Side-chain replacements in a minibinder against a Flavobacterium DHFR domain-containing protein

The target was a DHFR domain-containing protein from an unclassified Flavobacterium, possibly a single domain of it: MKVVLIANLSANGKVLLADNPSTQEAPQEALGYFVEQANLNGNLILGRKTYEVMQQFPGGLKAFFPNVEIVLMSHSKISVEGFTVVNNPEEAINYLSEKGFKEIIVGGGVQVYNEFLDRELVTDVYFNFVPMIIGNGGIIGNSDELNTKFKIADNKLLTKNIAQIHLVKI

The starting design was a 69-residue minibinder: SAGLRRLKMFILRTSLGLIDHFARRIAENEAEIKTSGGAEKRELKRYVRVFKPVLKALTPGAIQFIKDN

Predicted structure:
Amino acid sequence: MKVVLIANLSANGKVLLADNPSTQEAPQEALGYFVEQANLNGNLILGRKTYEVMQQFPGGLKAFFPNVEIVLMSHSKISVEGFTVVNNPEEAINYLSEKGFKEIIVGGGVQVYNEFLDRELVTDVYFNFVPMIIGNGGIIGNSDELNTKFKIADNKLLTKNIAQIHLVKI
Amino acid sequence: SAGLRRLKMFILRTSLGLIDHFARRIAENEAEIKTSGGAEKRELKRYVRVFKPVLKALTPGAIQFIKDN
């Protein structure tokens, strides 16, 4: 089972387009990459706040992901019409594994990224670095005990202005 | 309010950006199909097949959003 974390980051590691869209914007190619990978893999795990932002777009979340199995993460016991809601990363993985997925896409926001990392569930990371330095934004890896090691499997430019690194858990 | 206007502008810019991204990527993949073969051609075709519906889902909503705002 591959658990793939995809995040768009500033050069100084701040999460772009996480839970507060009014202050940081990822470029269209980085957002496109995220939408591409979820559609090509057929699944996506999202936090409730990210879901709420995306539902405000014309056509809602389904416009981005018409044929994608979406799992919403929320610590609150809520029902969301048309979506599976879980309250922890292991439930999300088990649900998607039972559906037959071999590769799972973790789409954020920052709290969801950190919950998966803190439980050492992430096997693959794709970081898309955008050439900006910003003071605000979420930080991936905010637990003092987090010390997960990866090796670089690949790196490339998505465009001349976006550097991607692919990390695989050791 | 100022917060609502900022959110609407974010939605518009992001929607238009994604529409442009997918339109460009689809056109690029369609052009490359003509000179490709084998597994590469199948991958290019898959991209077009998967993302034409996404582009079609995004485009009418963005147009209506512009008209409404």

The site was mostly helical. Target L31, V35, L40, F57, P58, A63, F64 and P66 offered nonpolar surface, alongside Q28 and the acidic E25, E29 and E36. The binder's first helix ran from target F57 past those acids, while its second lay across target L40, P66 and A63. All structures and binding effects here came from computation rather than experiment. Each variant was built on the best design so far, the incumbent, and compared with it.

1. H21Y/A57S changed both binder helices. H21 had rested against target E29 and G32 and hydrogen-bonded to E36, while A57 had touched target A63. The pair was predicted to be advantageous and became the incumbent. Y21 kept the histidine's contacts and added packing against target Q28 and E36. S57 hydrogen-bonded to the backbone of target A63 and reached P66. Elsewhere, binder R24 gained a hydrogen bond to target Q28, and binder R6 left target S22. The larger ring and the small hydroxyl could each have helped, but neither was tested alone.

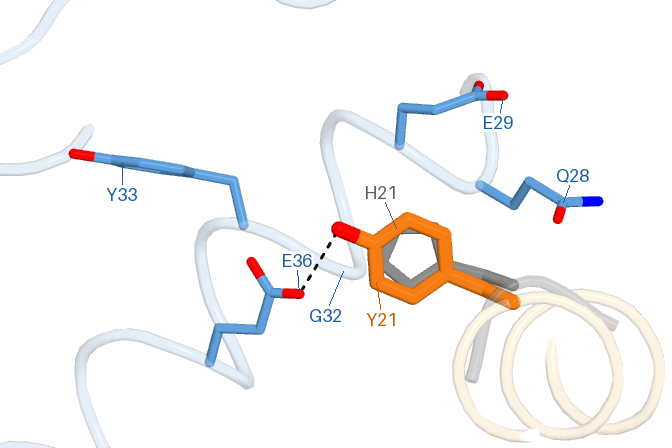
H21Y near target Q28, E29, G32, Y33 and E36, with the old side chain gray, the new one orange and target residues blue. Throughout, dashed lines are the polar contacts of just the one model drawn; the text goes by what most predictions agree on, which may be fewer bonds.

2. I11L/T14I altered the first helix, where I11 had covered target Q56, F57 and P58, and T14 had leaned on target F57. It was predicted to be tolerated, without displacing the incumbent. Both new residues still met target F57, although binder F10 lost that contact. L11 let go of target P58, which binder S15 picked up, so the packing seemed to have been redistributed rather than improved.

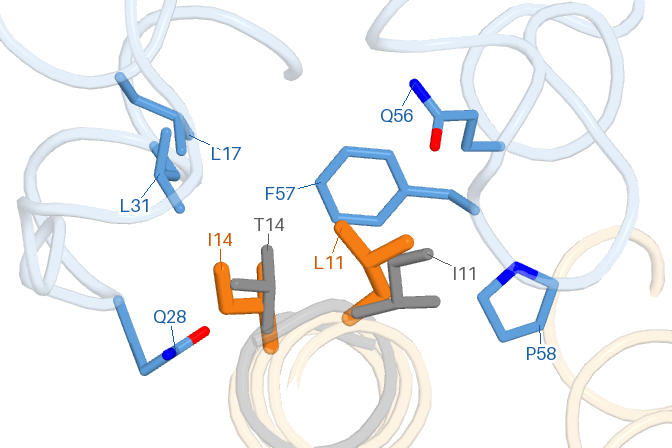
I11L/T14I with nearby target residues, including Q56, F57 and P58.

3. In D20T/S57F, the aspartate had only grazed target Q28, whereas the serine had hydrogen-bonded to the backbone of target A63 and touched P66. This variant was expected to be a weaker binder and was dropped. T20 remained marginal. The new phenylalanine contacted target A63 and P66 but had no hydroxyl for the hydrogen bond. Binder R24 and V50 also lost their holds on target Q28 and L40, respectively. Trading a small donor for a bulky ring was the likelier cause, though it was not isolated.

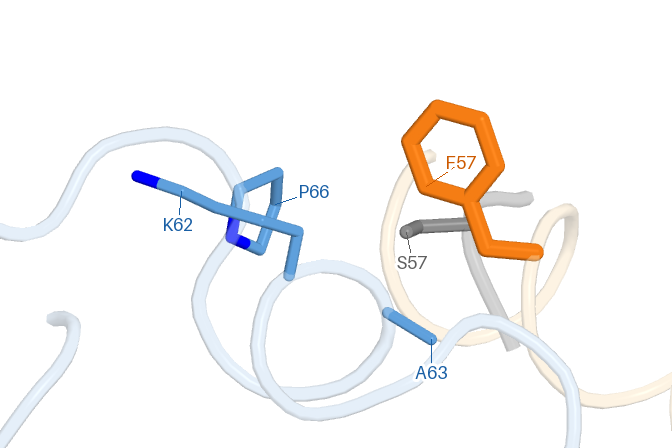
S57F beside target K62, A63 and P66.

4. R46I replaced a second-helix arginine that had hydrogen-bonded to the backbone of target L40. Predicted affinity was essentially unchanged, and R46 stayed. Isoleucine could not make the bond and hardly reached the target, suggesting that the bond added little.

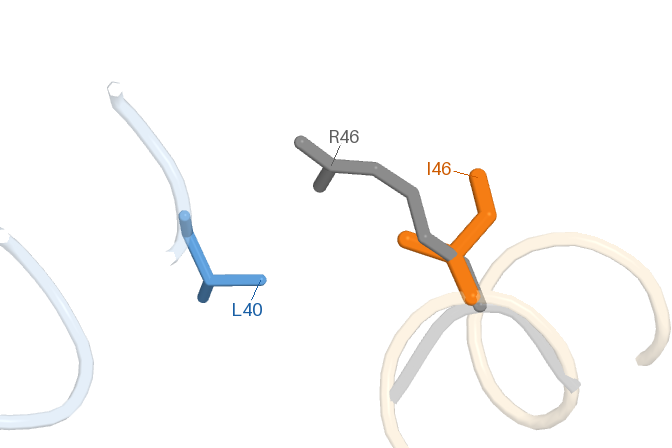
R46I next to target L40.

5. R25N shortened a first-helix residue that had formed a salt bridge with target E36. The replacement was expected neither to help nor to hurt and was not kept. N25 only brushed target E36, and the bridge from binder R24 to target E29 also disappeared. Water competes well for charged groups at a protein surface, which may explain why these pairs were dispensable.

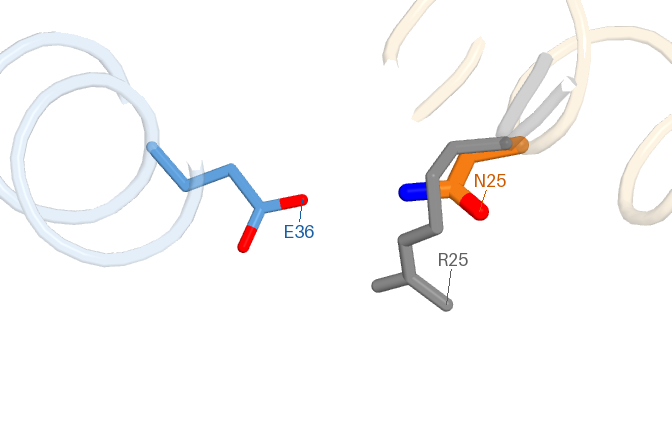
R25N next to target E36.

6. L18A/V54N changed two nonpolar residues: L18 had sat against target L31 and F64, and V54 against target P66. The combination was predicted to be severely damaging and was discarded. A18 kept only a faint contact with target F64. N54 stayed on target P66 and added a hydrogen bond to the F64 backbone. That bond probably could not repay the lost leucine packing or the cost of removing water from an amide, but the share of each replacement was unknown.

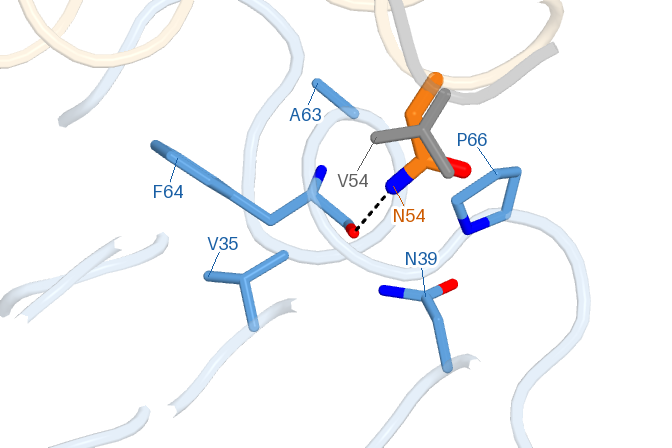
V54N among target V35, N39, A63, F64 and P66.

7. L7F/F65W enlarged residues near both ends of the binder. L7 had skimmed target Q56, and F65 had rested on target P58. The variant was expected to bind about as well as the incumbent, which remained. F7 made fuller contact with target Q56 and W65 stayed on target P58, while binder R24 lost its bridge to target E29. Extra aromatic surface apparently bought little at these edges.

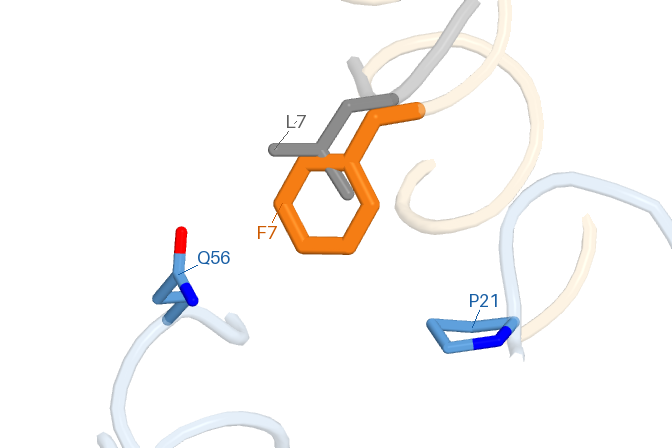
L7F near target P21 and Q56.

8. D20H/R46Q replaced an aspartate in slight contact with target Q28 and the arginine bonded to the backbone of target L40. It was predicted to be tolerated and was not carried forward. H20 hydrogen-bonded to target Q28, while Q46 scarcely reached target L40. Binder R13 lost its bridge to target E25, and binder R24 its links to target Q28 and E29. Either the changes offset one another or these polar contacts mattered little.

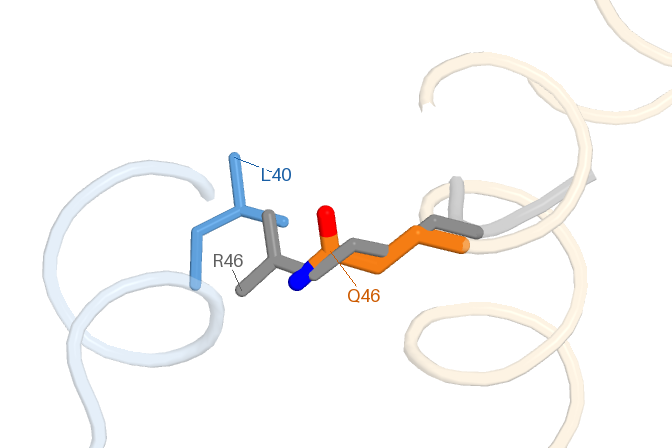
R46Q beside target L40.

9. T14L put leucine where the binder's threonine had pressed against target F57. This was expected to reduce affinity, so T14 was retained. L14 still touched target F57, but binder F10 no longer did. That loss alone did not explain the result, since it also occurred in variant 2. Threonine and isoleucine both branch at the beta carbon, so leucine's different shape may have fitted less well.

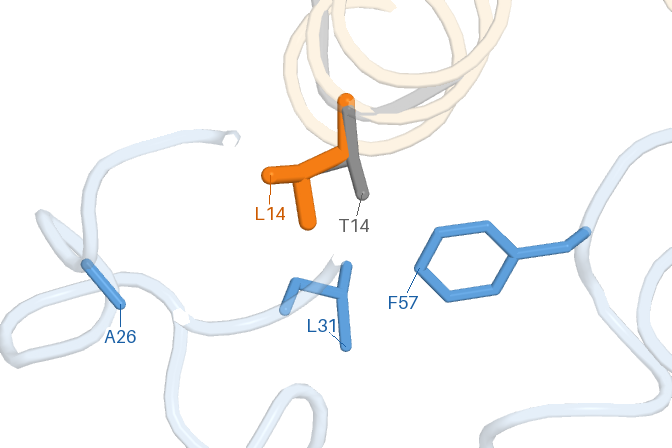
T14L with target A26, L31 and F57.

10. Y47R exchanged a second-helix tyrosine that had both lain against and hydrogen-bonded to target E36. The replacement was predicted to stabilize the complex, and the incumbent became H21Y/Y47R/A57S. R47 settled against target L40, with no salt bridge to E36. Binder Y21 gained a hydrogen bond to the backbone of target Y33, and binder V54 took over from F51 in touching target N39, while binder Y21 and R24 lost contact with target Q28. A flexible chain able to lie along the target leucine may have suited this spot better than a rigid ring.

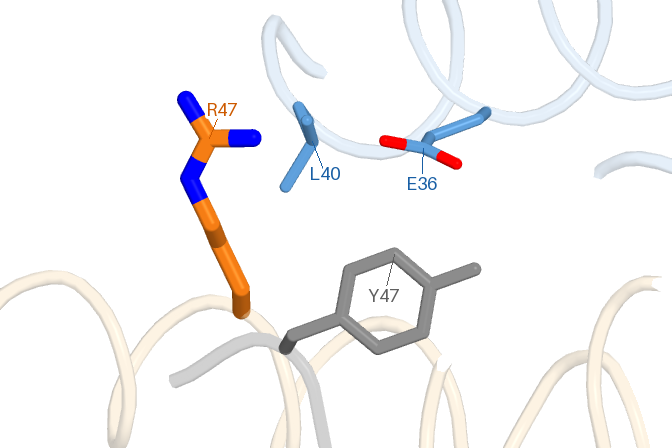
Y47R with target E36 and L40.

11. L7H/K45E changed a leucine that had just reached target Q56 and a second-helix lysine with no lasting target contact. No real shift in affinity was predicted, and the incumbent stood. H7 hydrogen-bonded to target Q56, while E45 remained unengaged. The charge reversal probably lay too far from a partner to matter, and the new bond may merely have replaced one to water.

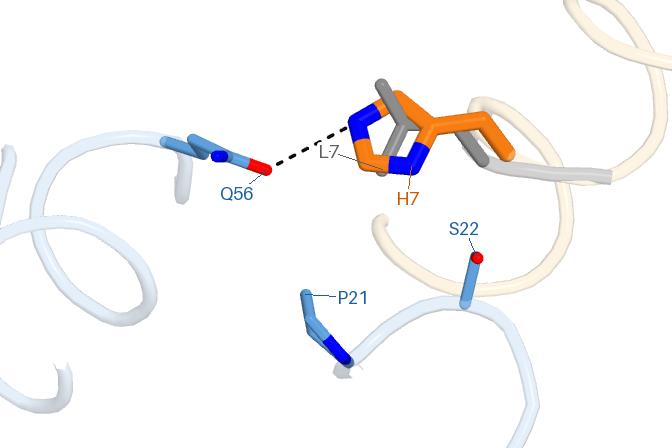
L7H near target P21, S22 and Q56.

12. L7H/I11L combined replacements one helical turn apart. L7 had been at the fringe of target Q56, and I11 had spanned target Q56, F57 and P58. Together they were predicted to be tolerated, and neither was adopted. H7 again bonded to target Q56, and contact with target P58 passed from binder position 11 to S15. This end of the interface seemed to accept several similar arrangements.

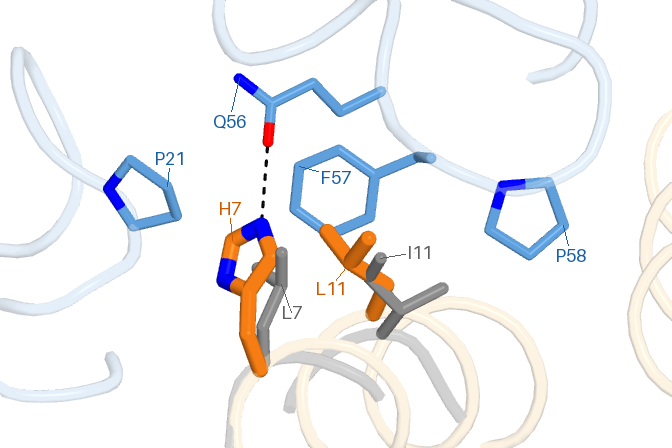
L7H/I11L alongside target P21, Q56, F57 and P58.

13. L18M/V54H replaced the leucine now seated on target L31, V35 and F64 and the valine touching target N39 and P66. A much weaker binder was expected, and the variant was rejected. M18 spread toward target Q28 and G32 but lost V35. H54 kept the valine's partners and added packing and a backbone hydrogen bond with target F64, while binder L58 came away from target A63. The added contacts did not account for the outcome. Longer or more polar side chains may have disturbed a close fit, although the two replacements were not separated.

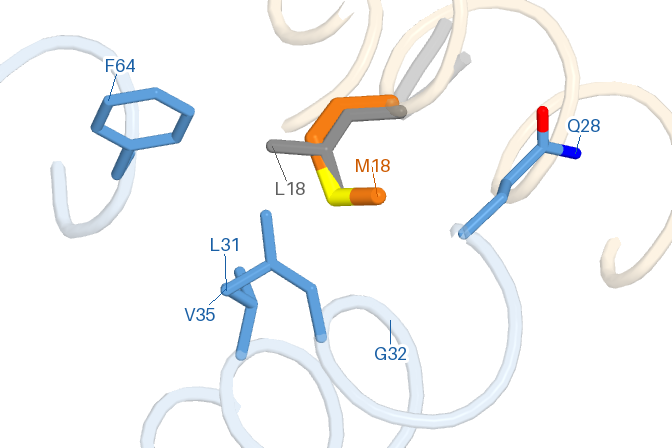
L18M among target Q28, L31, G32, V35 and F64.

14. I11L alone replaced the isoleucine lying over target Q56, F57 and P58. It was predicted neither to stabilize nor to destabilize the complex, so I11 stayed. L11 held target Q56 and F57, binder S15 met target P58, and binder Y21 regained target Q28. Either isomer evidently supplied enough nonpolar surface.

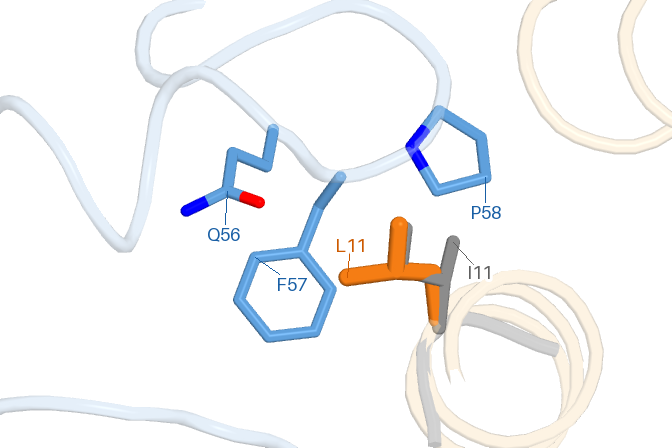
I11L against target Q56, F57 and P58.

15. R13Q/G17P fell in the first helix, where R13 had formed a salt bridge with target E25 and the G17 backbone had hydrogen-bonded to target Q28. The pair was expected to hurt binding and was set aside. Q13 only grazed target Q24, whereas P17 kept the backbone bond and added packing on target Q28. Binder F10 and T14 both lost target F57, which binder S15 now touched, and F10 also left target E25. Proline lacks the amide hydrogen that a helix uses, so distortion was plausible, though R13Q could have contributed.

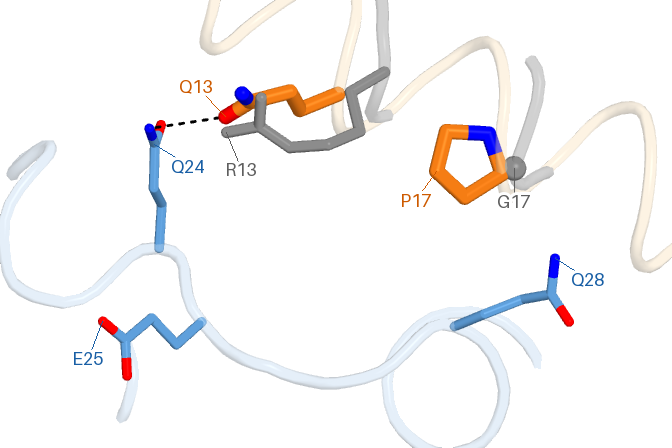
R13Q/G17P with target Q24, E25 and Q28.

16. L7H by itself changed the leucine that had lightly touched target Q56. It was predicted to be tolerated, and the incumbent was retained. The hydrogen bond from H7 to target Q56 formed with no other contact changes, good evidence that this peripheral bond offered little net gain.

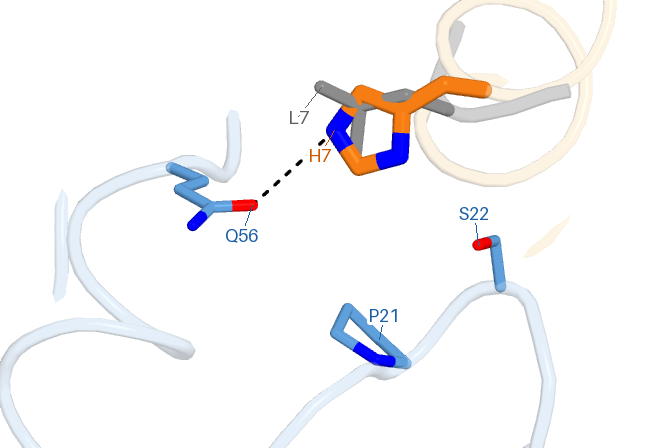
L7H with target P21, S22 and Q56.

17. R42K swapped a second-helix arginine that had no persistent partner on the target. Expected affinity stayed level, and the replacement was not kept. K42 was equally unengaged and carried the same charge, so the target presumably saw little difference.

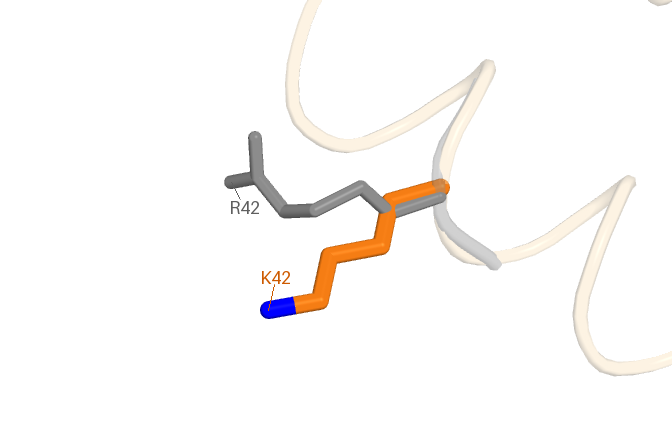
R42K, with no target residue close enough to be drawn.

18. D20S/E40R removed two binder acids. In this incumbent D20 had hydrogen-bonded to target Q28, while E40 had made no stable contact. The variant was expected to be neither a stronger nor a weaker binder and was passed over. S20 barely reached target Q28, and R40 found no partner. Simply making the binder more positive did not appear to help, despite the acids at the site.

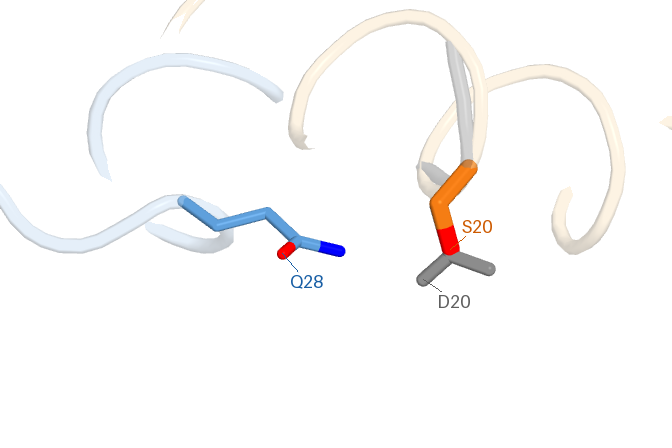
D20S next to target Q28.

19. R47Q replaced the arginine lying along target L40. It was predicted to be tolerated, leaving R47 in place. Q47 also rested on target L40, although binder Y21 lost its bond to the backbone of target Y33. This suggested that the gain in variant 10 needed neither that bond nor a positive charge, and came from reaching the target leucine or removing the tyrosine.

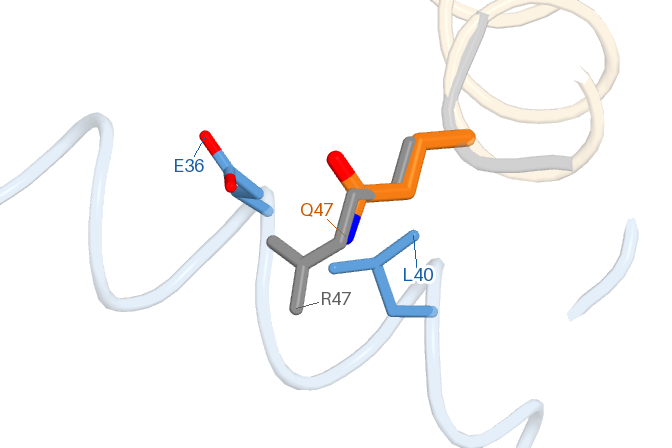
R47Q with target E36 and L40.

The best design overall was variant 10, carrying H21Y/Y47R/A57S. It had a confidently modelled interface and was expected to be a much stronger binder than the starting design.

Its sequence was: SAGLRRLKMFILRTSLGLIDYFARRIAENEAEIKTSGGAEKRELKRRVRVFKPVLKSLTPGAIQFIKDN

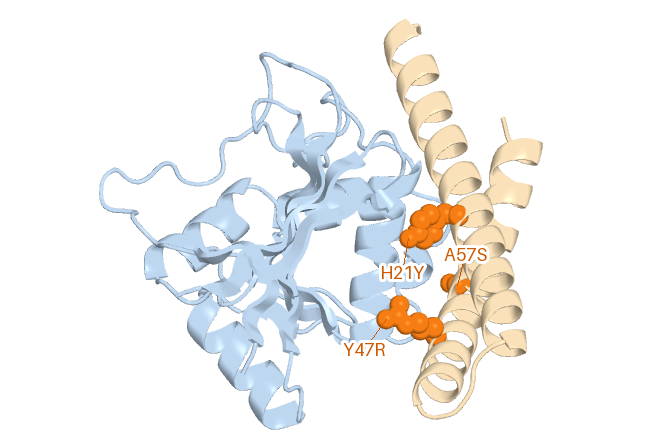
The whole final complex, with the target pale blue, the binder pale orange and side chains that differ from the start shown as orange spheres.

Against this target, the predictions favored aliphatic side chains at the center: binder L18 on target L31, V35 and F64, and binder V54 on target N39 and P66. Changing them together gave the largest predicted losses, even with a new hydrogen bond. Binder F10, F22, V50, F51 and L58 supplied further packing but were never varied. Around them, the favored pattern paired a tyrosine at binder position 21, bonded to target E36, with a small donor at binder position 57 for the backbone of target A63. Binder position 47 did best with a flexible arginine or glutamine against target L40.

The predictions argued against leucine at binder position 14 and, less firmly because they came in pairs, against proline at 17 and a bulky ring at 57. Binder positions 7, 11, 20, 25, 40, 42, 45, 46 and 65 accepted replacements without predicted benefit, so extra charge, bulk or hydrogen bonds there counted for less than preserving the central fit.